The target is a bacterial SUF system FeS cluster assembly SufBD core domain-containing protein.

Target sequence: MPSKEIKVNLDKAKETAKVERVFVGRKNEELEIDIHIVHNARKTISKVLVKVVLYDNATFRFNGRIRVLKKAHLSEGSLRLQALLIGDNCRVFAEPALEIENNSVKCFHKVSISKLNEEEIFYLISKGLERDSAIDLVVQGFVRAQP

Starting binder sequence: MRLRIRATAKLSPNSPEEEAEIIVDVKDGKVKIKVKIGNVRIVQSDPSSFKLENPKILDVEVLE

Predicted starting complex, target first:
Amino acid sequence: MPSKEIKVNLDKAKETAKVERVFVGRKNEELEIDIHIVHNARKTISKVLVKVVLYDNATFRFNGRIRVLKKAHLSEGSLRLQALLIGDNCRVFAEPALEIENNSVKCFHKVSISKLNEEEIFYLISKGLERDSAIDLVVQGFVRAQP
Amino acid sequence: MRLRIRATAKLSPNSPEEEAEIIVDVKDGKVKIKVKIGNVRIVQSDPSSFKLENPKILDVEVLE
């Protein structure tokens, strides 16, 4: 089972980290990502975006943790998971976690999960695309979109 | 304390309505919320991390 672990430690004041990852699961693949963000200095900023596209029966497991330590005054952190489900039997397991020890911060998780919009696919087919091409176009738009 | 909430909801605005189950577990001042809808499973402590669309409560059961 392929998995990935990403650790980001923000130990210097005003330090900024940006992490963007895209996963595509097909067939019966099982994918997993563990992300650990630690804010340990003032005015640190983290922005994490994970995008997932699941076909067929693929499974995605997400574990995301933002920890804000006592000295991380005025820090900001966001961790976003955006998933597009193409396959009818694909699965998502997500555990977003926040551990906040400093109340002067703006930190959040946002998990958004959507199924393929069949009305949009029918529209594209009506314009002359084959179904697979219409899906590819929608997927490319999803992957390239900024939150 | 543990609550079991049954509801209908949408995964996203363009998704069909389907039955969802939400378990709220409160122990030692900590909240754990488990959401099950279709093939999606979310475990969260902050209810704003993942929100269902258009939820309608069907039943609430106290389990403990």
């Amino acid at each position: 089972m392929p998995s990935k672990e990403i650790k980001v430690n923000l130990d210097k004041a005003k330090e900024t980290a940006k992490v963007e990852r895209v996963f595509v699961g097909r067939k019966n693949e099982e994918l997993e990502i563990d992300i650990h963000i630690v804010h340990n200095a003032r005015k640190t900023i983290s922005k994490v975006l994970v995008k997932v596209v699941l076909y067929d029966n693929a499974t995605f497991r997400f574990n995301g943790r933002i920890r804000v330590l006592k000295k991380a005054h005025l820090s900001e952190g966001s961790l976003r998971l955006q998933a597009l489900l193409i396959g009818d039997n694909c699965r998502v397991f997500a555990e977003p976690a926040l551990e906040i020890e400093n109340n002067s911060v703006k930190c959040f998780h946002k998990v958004s999960i959507s199924k393929l919009n069949e009305e949009e696919i029918f529209y594209l087919i009506s314009k002359g695309l084959e179904r697979d091409s219409a899906i590819d176009l929608v997927v490319q738009g999803f992957v390239r979109a900024q939150p | 304390m543990r609550l079991r909430i049954r509801a209908t909801a949408k995964l996203s605005p363009n998704s069909p309505e389907e039955e969802a189950e939400i378990i709220v577990d409160v122990k030692d001042g900590k909240v754990k919320i488990k959401v099950k809808i279709g093939n999606v499973r979310i475990v969260q402590s902050d209810p704003s991390s993942f929100k269902l669309e258009n939820p309608k409560i069907l039943d609430v059961e106290v389990l403990e």

All structures and binding outcomes here come from computation, and none has been measured.

## Candidate 1: V40N+V43L

Binder V40 rests against target I113, while binder V43 contacts target E95 and forms a backbone hydrogen bond with target A94. Replacing both is predicted to impair binding severely. The complex cannot be modelled reliably, so new contacts are unknown. A polar amide may suit isoleucine poorly, and leucine favors a strand less than valine does, but either change could be responsible.

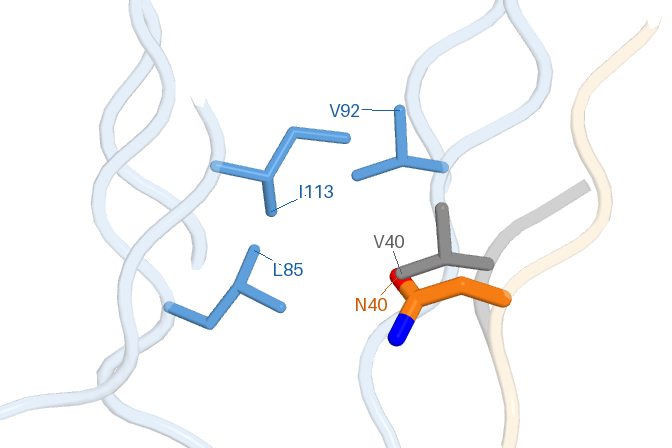
V40N, overlaid on the earlier pose near target L85, V92 and I113, with the old side chain gray, the new one orange and target residues blue. Throughout, dashed lines are the polar contacts of just the one model drawn; the text counts only contacts that most of the models share.

## Candidate 2: S15E

S15, in a binder loop, only grazes target K115. The replacement is computed to be unfavorable. E15 lies against K115 and hydrogen bonds to its backbone, but binder S12 and N14 lose their contacts with target S114 and N117. The longer side chain probably disturbs the loop at a cost that outweighs the new bond.

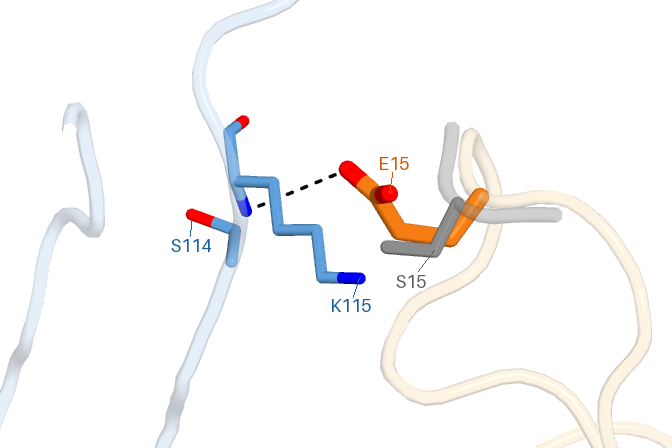
S15E beside target S114 and K115.

## Candidate 3: N14R+R41Y

Binder N14 touches target N117. Binder R41 lies against target F93 and pairs its backbone with target V92 and A94. This candidate is predicted to bind more tightly and becomes the best design so far.

R14 only brushes N117, and Y41 keeps the arginine's contacts. Tyrosine could be a better partner for the F93 ring, and it removes a positive charge near target R91, but the two replacements are not tested separately.

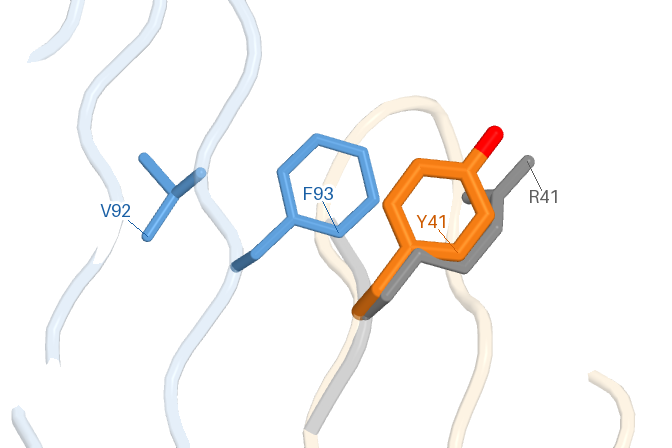
R41Y with target V92 and F93.

## Candidate 4: Y41F+F50L

Binder Y41 sits against target F93, and binder F50 against target V111. The pair of replacements is computed to be strongly unfavorable. Both new residues keep their partners, yet binder Q44 and S49 come away from target P96. A smaller side chain at 50 may support its loop less well, although the missing tyrosine hydroxyl could also matter.

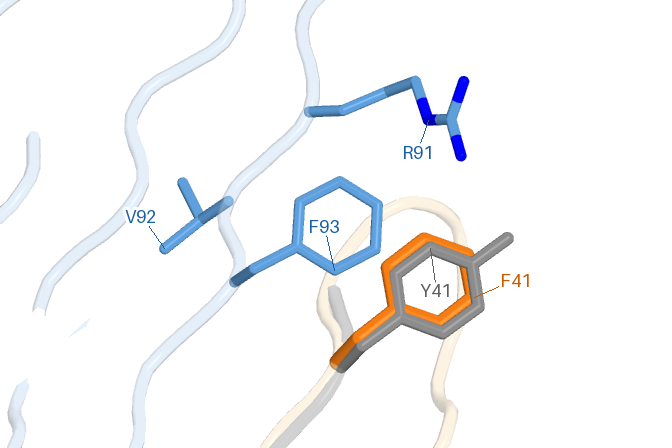
Y41F near target R91, V92 and F93.

## Candidate 5: V40H+Q44Y

On the same binder strand, V40 contacts target I113 and Q44 contacts target P96. With both replaced, the binder is predicted to bind far more weakly, and no dependable pose emerges. These rings may be too bulky for a closely paired strand, though their effects cannot be separated.

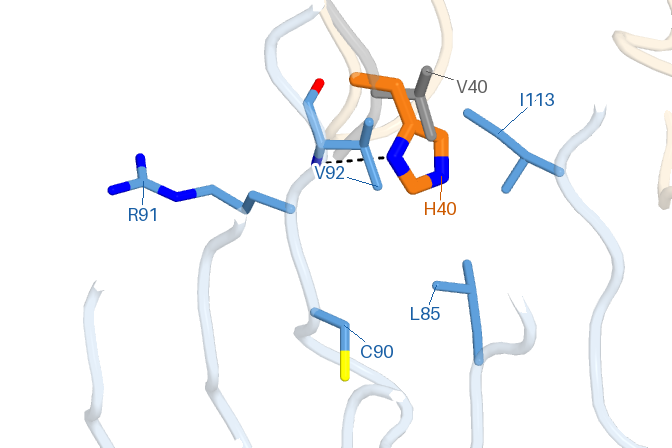
V40H among target L85, C90, R91, V92 and I113.

## Candidate 6: S48L

Binder loop residue S48 makes only marginal contact with target H109. Leucine here is predicted to impair binding. It hardly reaches H109 either, so its hydrophobic surface probably goes unused. The surroundings also shift: binder P47 meets target L98 and binder S49 meets H109, while binder Q44 leaves target P96.

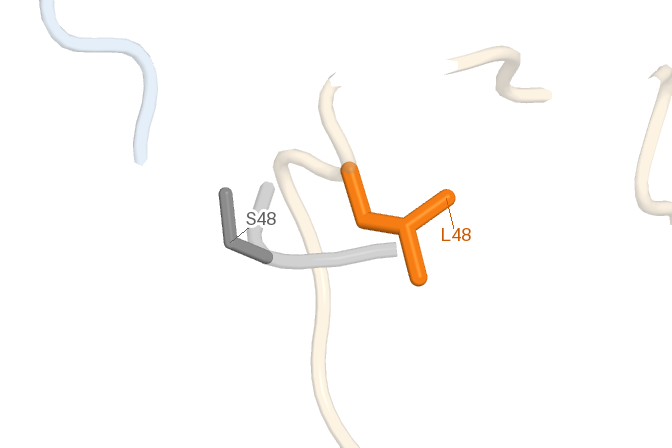
S48L, with no target residue close enough to be drawn.

## Candidate 7: R14E

Binder R14 is at the fringe of target N117. Reversing its charge leaves predicted binding about the same, and arginine stays. E14 makes fuller contact with N117 to no evident benefit, suggesting that this position contributes little.

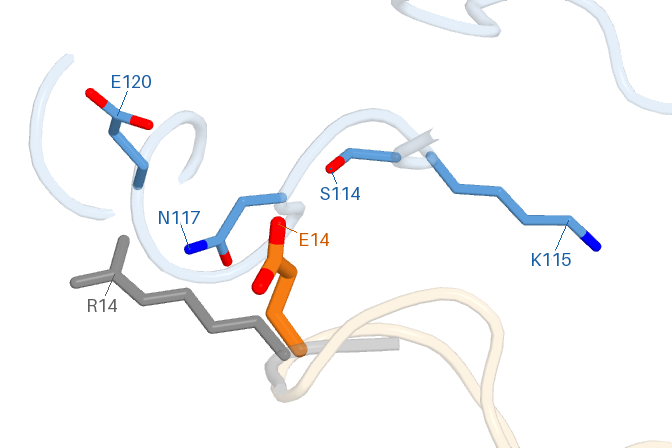
R14E near target S114, K115, N117 and E120.

## Candidate 8: S49P

Binder S49 touches target P96 and forms a backbone hydrogen bond with target V111. Proline is computed to be highly unfavorable. P49 retains both interactions and adds contact with target H109, but binder Q44 loses P96. Proline's restricted backbone may strain the loop, since the contacts alone hardly explain so large an effect.

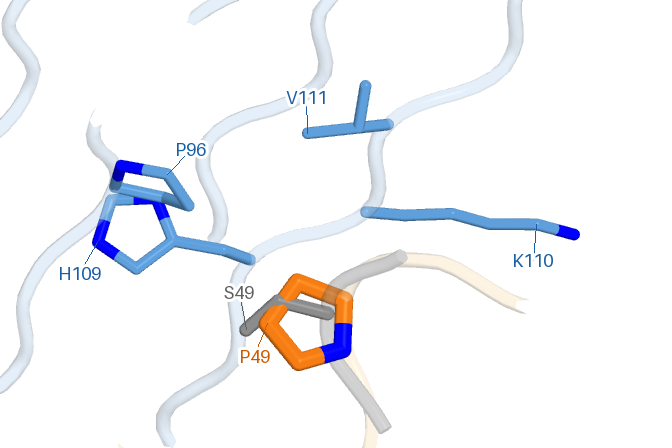
S49P with target P96, H109, K110 and V111.

## Candidate 9: R14K

This replacement keeps the positive charge on binder residue 14, where arginine skims target N117. It is computed to be roughly neutral and is not kept. Lysine touches N117 just as lightly, so arginine's guanidinium group seems to offer nothing special.

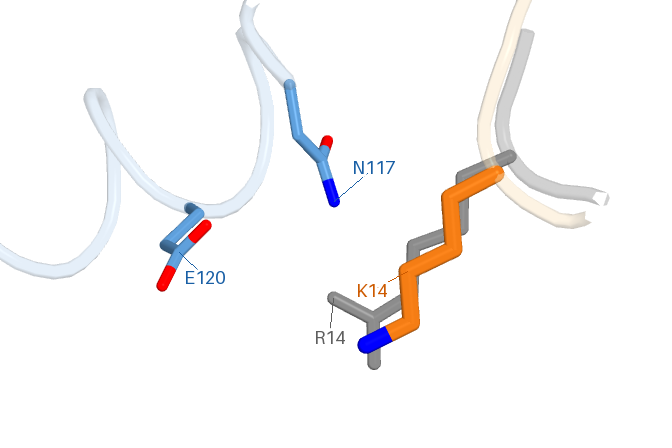
R14K near target N117 and E120.

## Candidate 10: V40F+F50L

Binder V40 and F50 make hydrophobic contacts with target I113 and V111, respectively. Changing both is predicted to impair binding greatly, and the binder can no longer be placed with confidence. Phenylalanine may overfill the space at 40, but F50L also appears in candidate 4, so it remains a suspect.

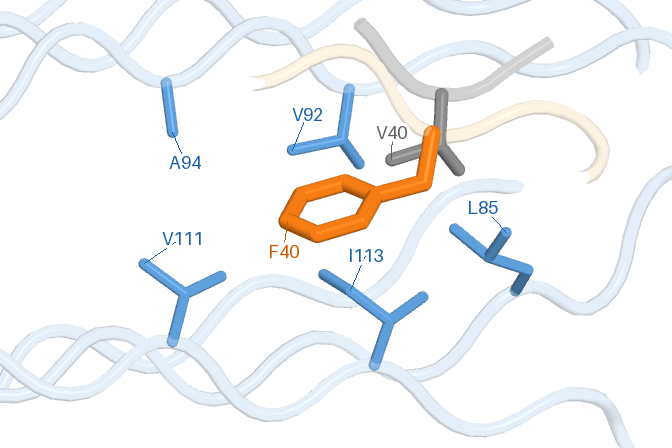
V40F among target L85, V92, A94, V111 and I113.

## Candidate 11: V40D

Here binder V40, which rests on target I113, is the only residue changed. The candidate is predicted to bind much more weakly and yields no trustworthy pose. This isolates position 40 as sensitive. A carboxylate is probably costly to bury against isoleucine, and aspartate is also a poor strand former.

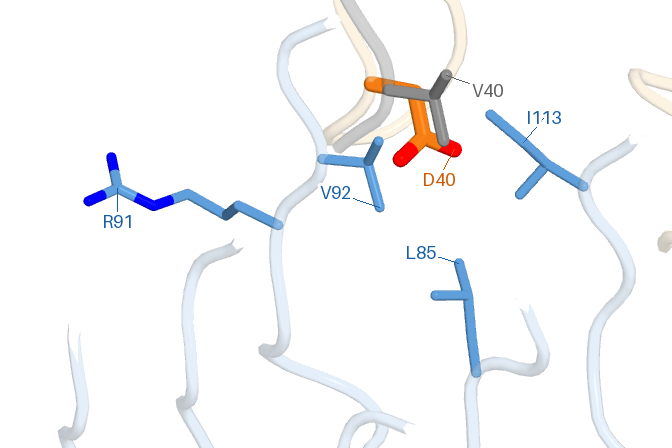
V40D, overlaid on the earlier pose near target L85, R91, V92 and I113.

## Candidate 12: R14D

Binder R14, with its glancing contact to target N117, becomes a short acidic residue. Predicted binding is essentially unchanged, so R14 remains. D14 likewise scarcely reaches N117. With arginine, lysine, glutamate and aspartate faring alike, neither charge nor length appears important here.

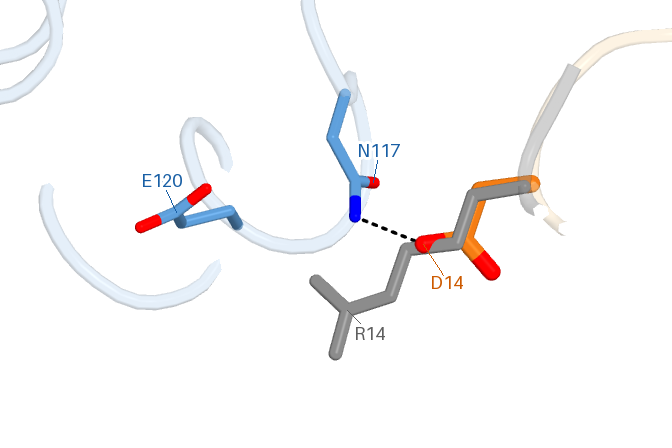
R14D near target N117 and E120.

## Candidate 13: S45N

S45 sits just past the end of the binder's pairing strand, in faint contact with target P96. Asparagine is predicted to improve binding, making this the best design so far, with N14R+R41Y carried along.

N45 rests against target A97 and hydrogen bonds to the backbone of target L98, while binder D46 gains contact with L98. The amide seems to reach a backbone group that serine cannot, extending the interface along the target strand.

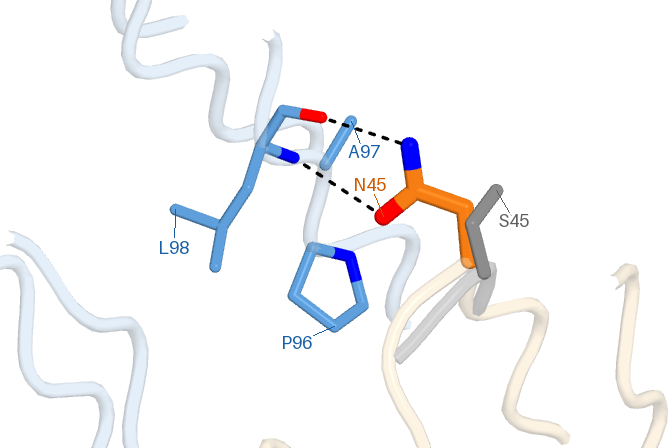
S45N beside target P96, A97 and L98.

## Candidate 14: S12V

Binder S12 both touches and hydrogen bonds to target S114. With valine, the design is predicted to bind more weakly. V12 still touches S114 but has no hydroxyl, and the bond disappears. Binder L11 also loses contact with target I113, so the serine probably helps hold this loop in position.

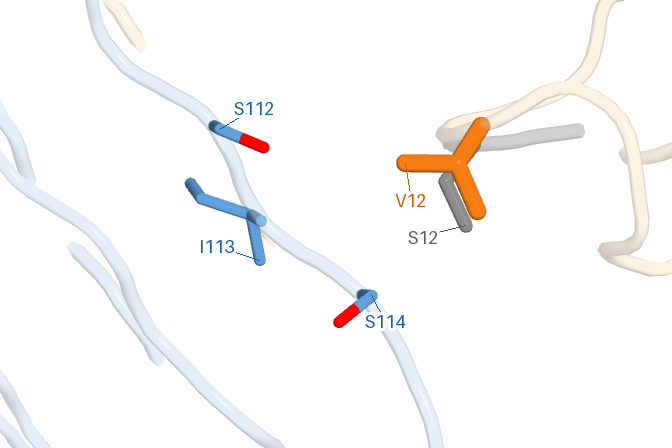
S12V with target S112, I113 and S114.

## Candidate 15: Y41K+Q44D

Binder Y41 covers target F93 while pairing with the target backbone, and binder Q44 meets target P96. The two replacements are computed to be very unfavorable, leaving the pose uncertain. Lysine gives up the aromatic contact, and aspartate may be too short and too poor a strand former for position 44. The starting design tolerates arginine at 41, so positive charge alone is an unlikely explanation.

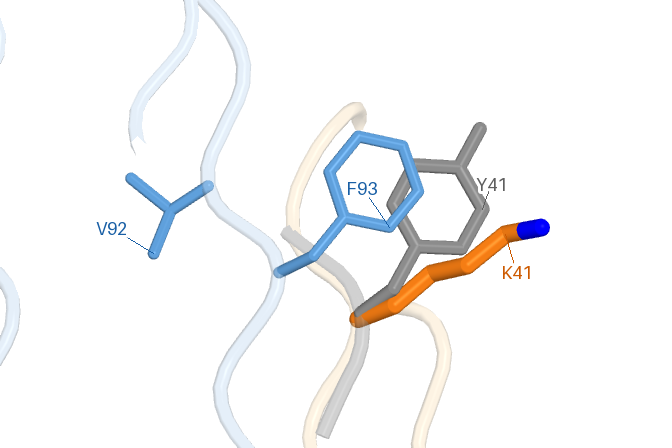
Y41K, overlaid on the earlier pose near target V92 and F93.

## Candidate 16: V40S+Y41V

These neighboring binder residues contact target I113 (V40) and F93 (Y41). Shrinking both is predicted to impair binding. S40 now touches target V92 and hydrogen bonds to its backbone, while binder N39 loses its own backbone bond to V92. V41 keeps the tyrosine's contacts.

Elsewhere, binder I42 settles against I113, and binder S15 and P16 engage target K115. The interface apparently rearranges without making up for the lost nonpolar surface, though neither replacement can be singled out.

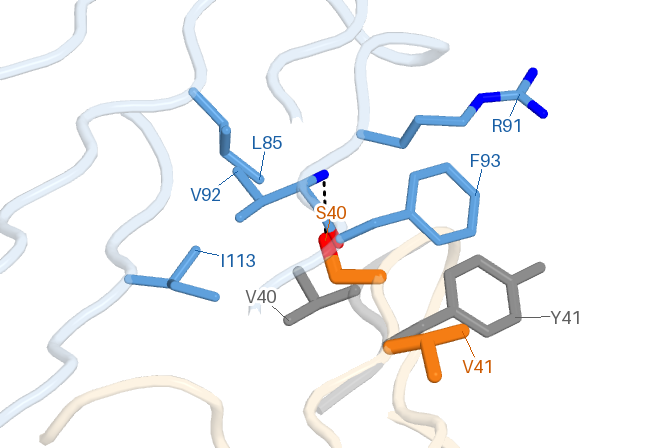
V40S+Y41V among target L85, R91, V92, F93 and I113.

## Candidate 17: I42F

Binder I42 lightly touches target A94, P96, V111 and I113. Phenylalanine is predicted to impair binding sharply. The ring presses on A94, P96 and V111, but binder Q44 loses P96, and binder N45 loses both its contact with target A97 and its bond to target L98. The extra bulk probably levers the end of the strand away.

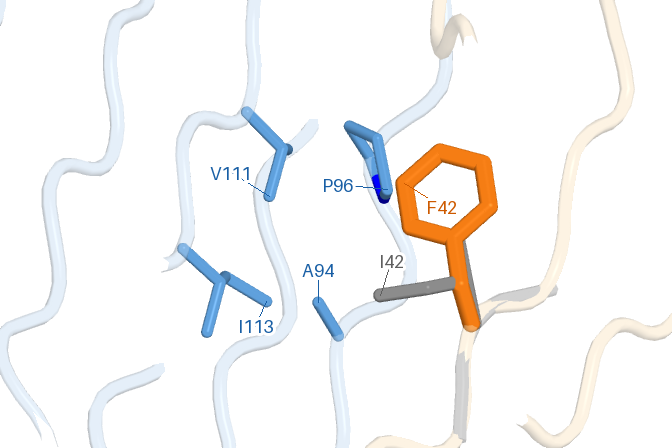
I42F with target A94, P96, V111 and I113.

## The resulting design

The best design overall is candidate 13, which carries N14R+R41Y+S45N. It has a confidently modelled interface and is predicted to bind more tightly than the starting binder.

Final binder sequence: MRLRIRATAKLSPRSPEEEAEIIVDVKDGKVKIKVKIGNVYIVQNDPSSFKLENPKILDVEVLE

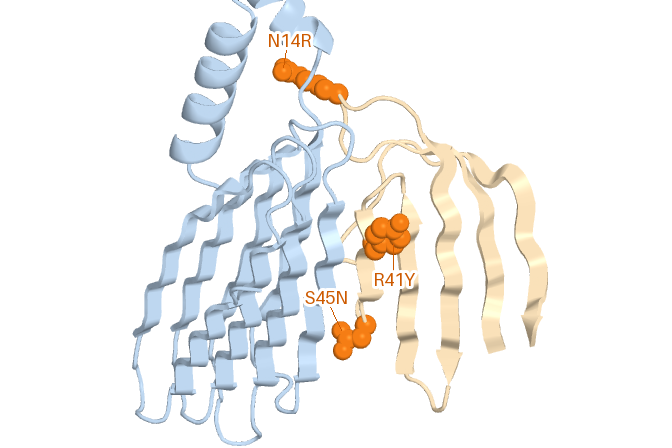
The final complex, with the target pale blue, the binder pale orange and the side chains that differ from the start as orange spheres.

## What the predictions favor

The predictions favor a binder strand that pairs with the target backbone at V92 and A94, through binder N39, Y41 and V43. On the side facing target I113 and V111, they favor compact, branched hydrophobic residues, V40 and I42. Every candidate that changes position 40 fares worse, although only aspartate is tested alone, and phenylalanine at 42 appears too large. Tyrosine at 41 is a reasonable partner for target F93, but its benefit is seen only together with N14R.

Further along, asparagine at binder position 45 is favored for reaching the backbone of target L98. Binder Q44 is worth keeping against target P96, since predicted binding falls whenever that contact is lost. Binder S49 and F50 hold target V111, and the predictions argue against proline at 49, leucine at 48 and, less certainly, leucine at 50.

At the other end, the favored arrangement has binder L11 against target I113 and K115, the small polar S12 hydrogen bonded to target S114, and binder E18 in a salt bridge with K115. Position 14 accepts either charge, whereas glutamate at 15 is disfavored. Throughout, avoid replacements that gain a local contact by pulling neighboring binder residues off the target.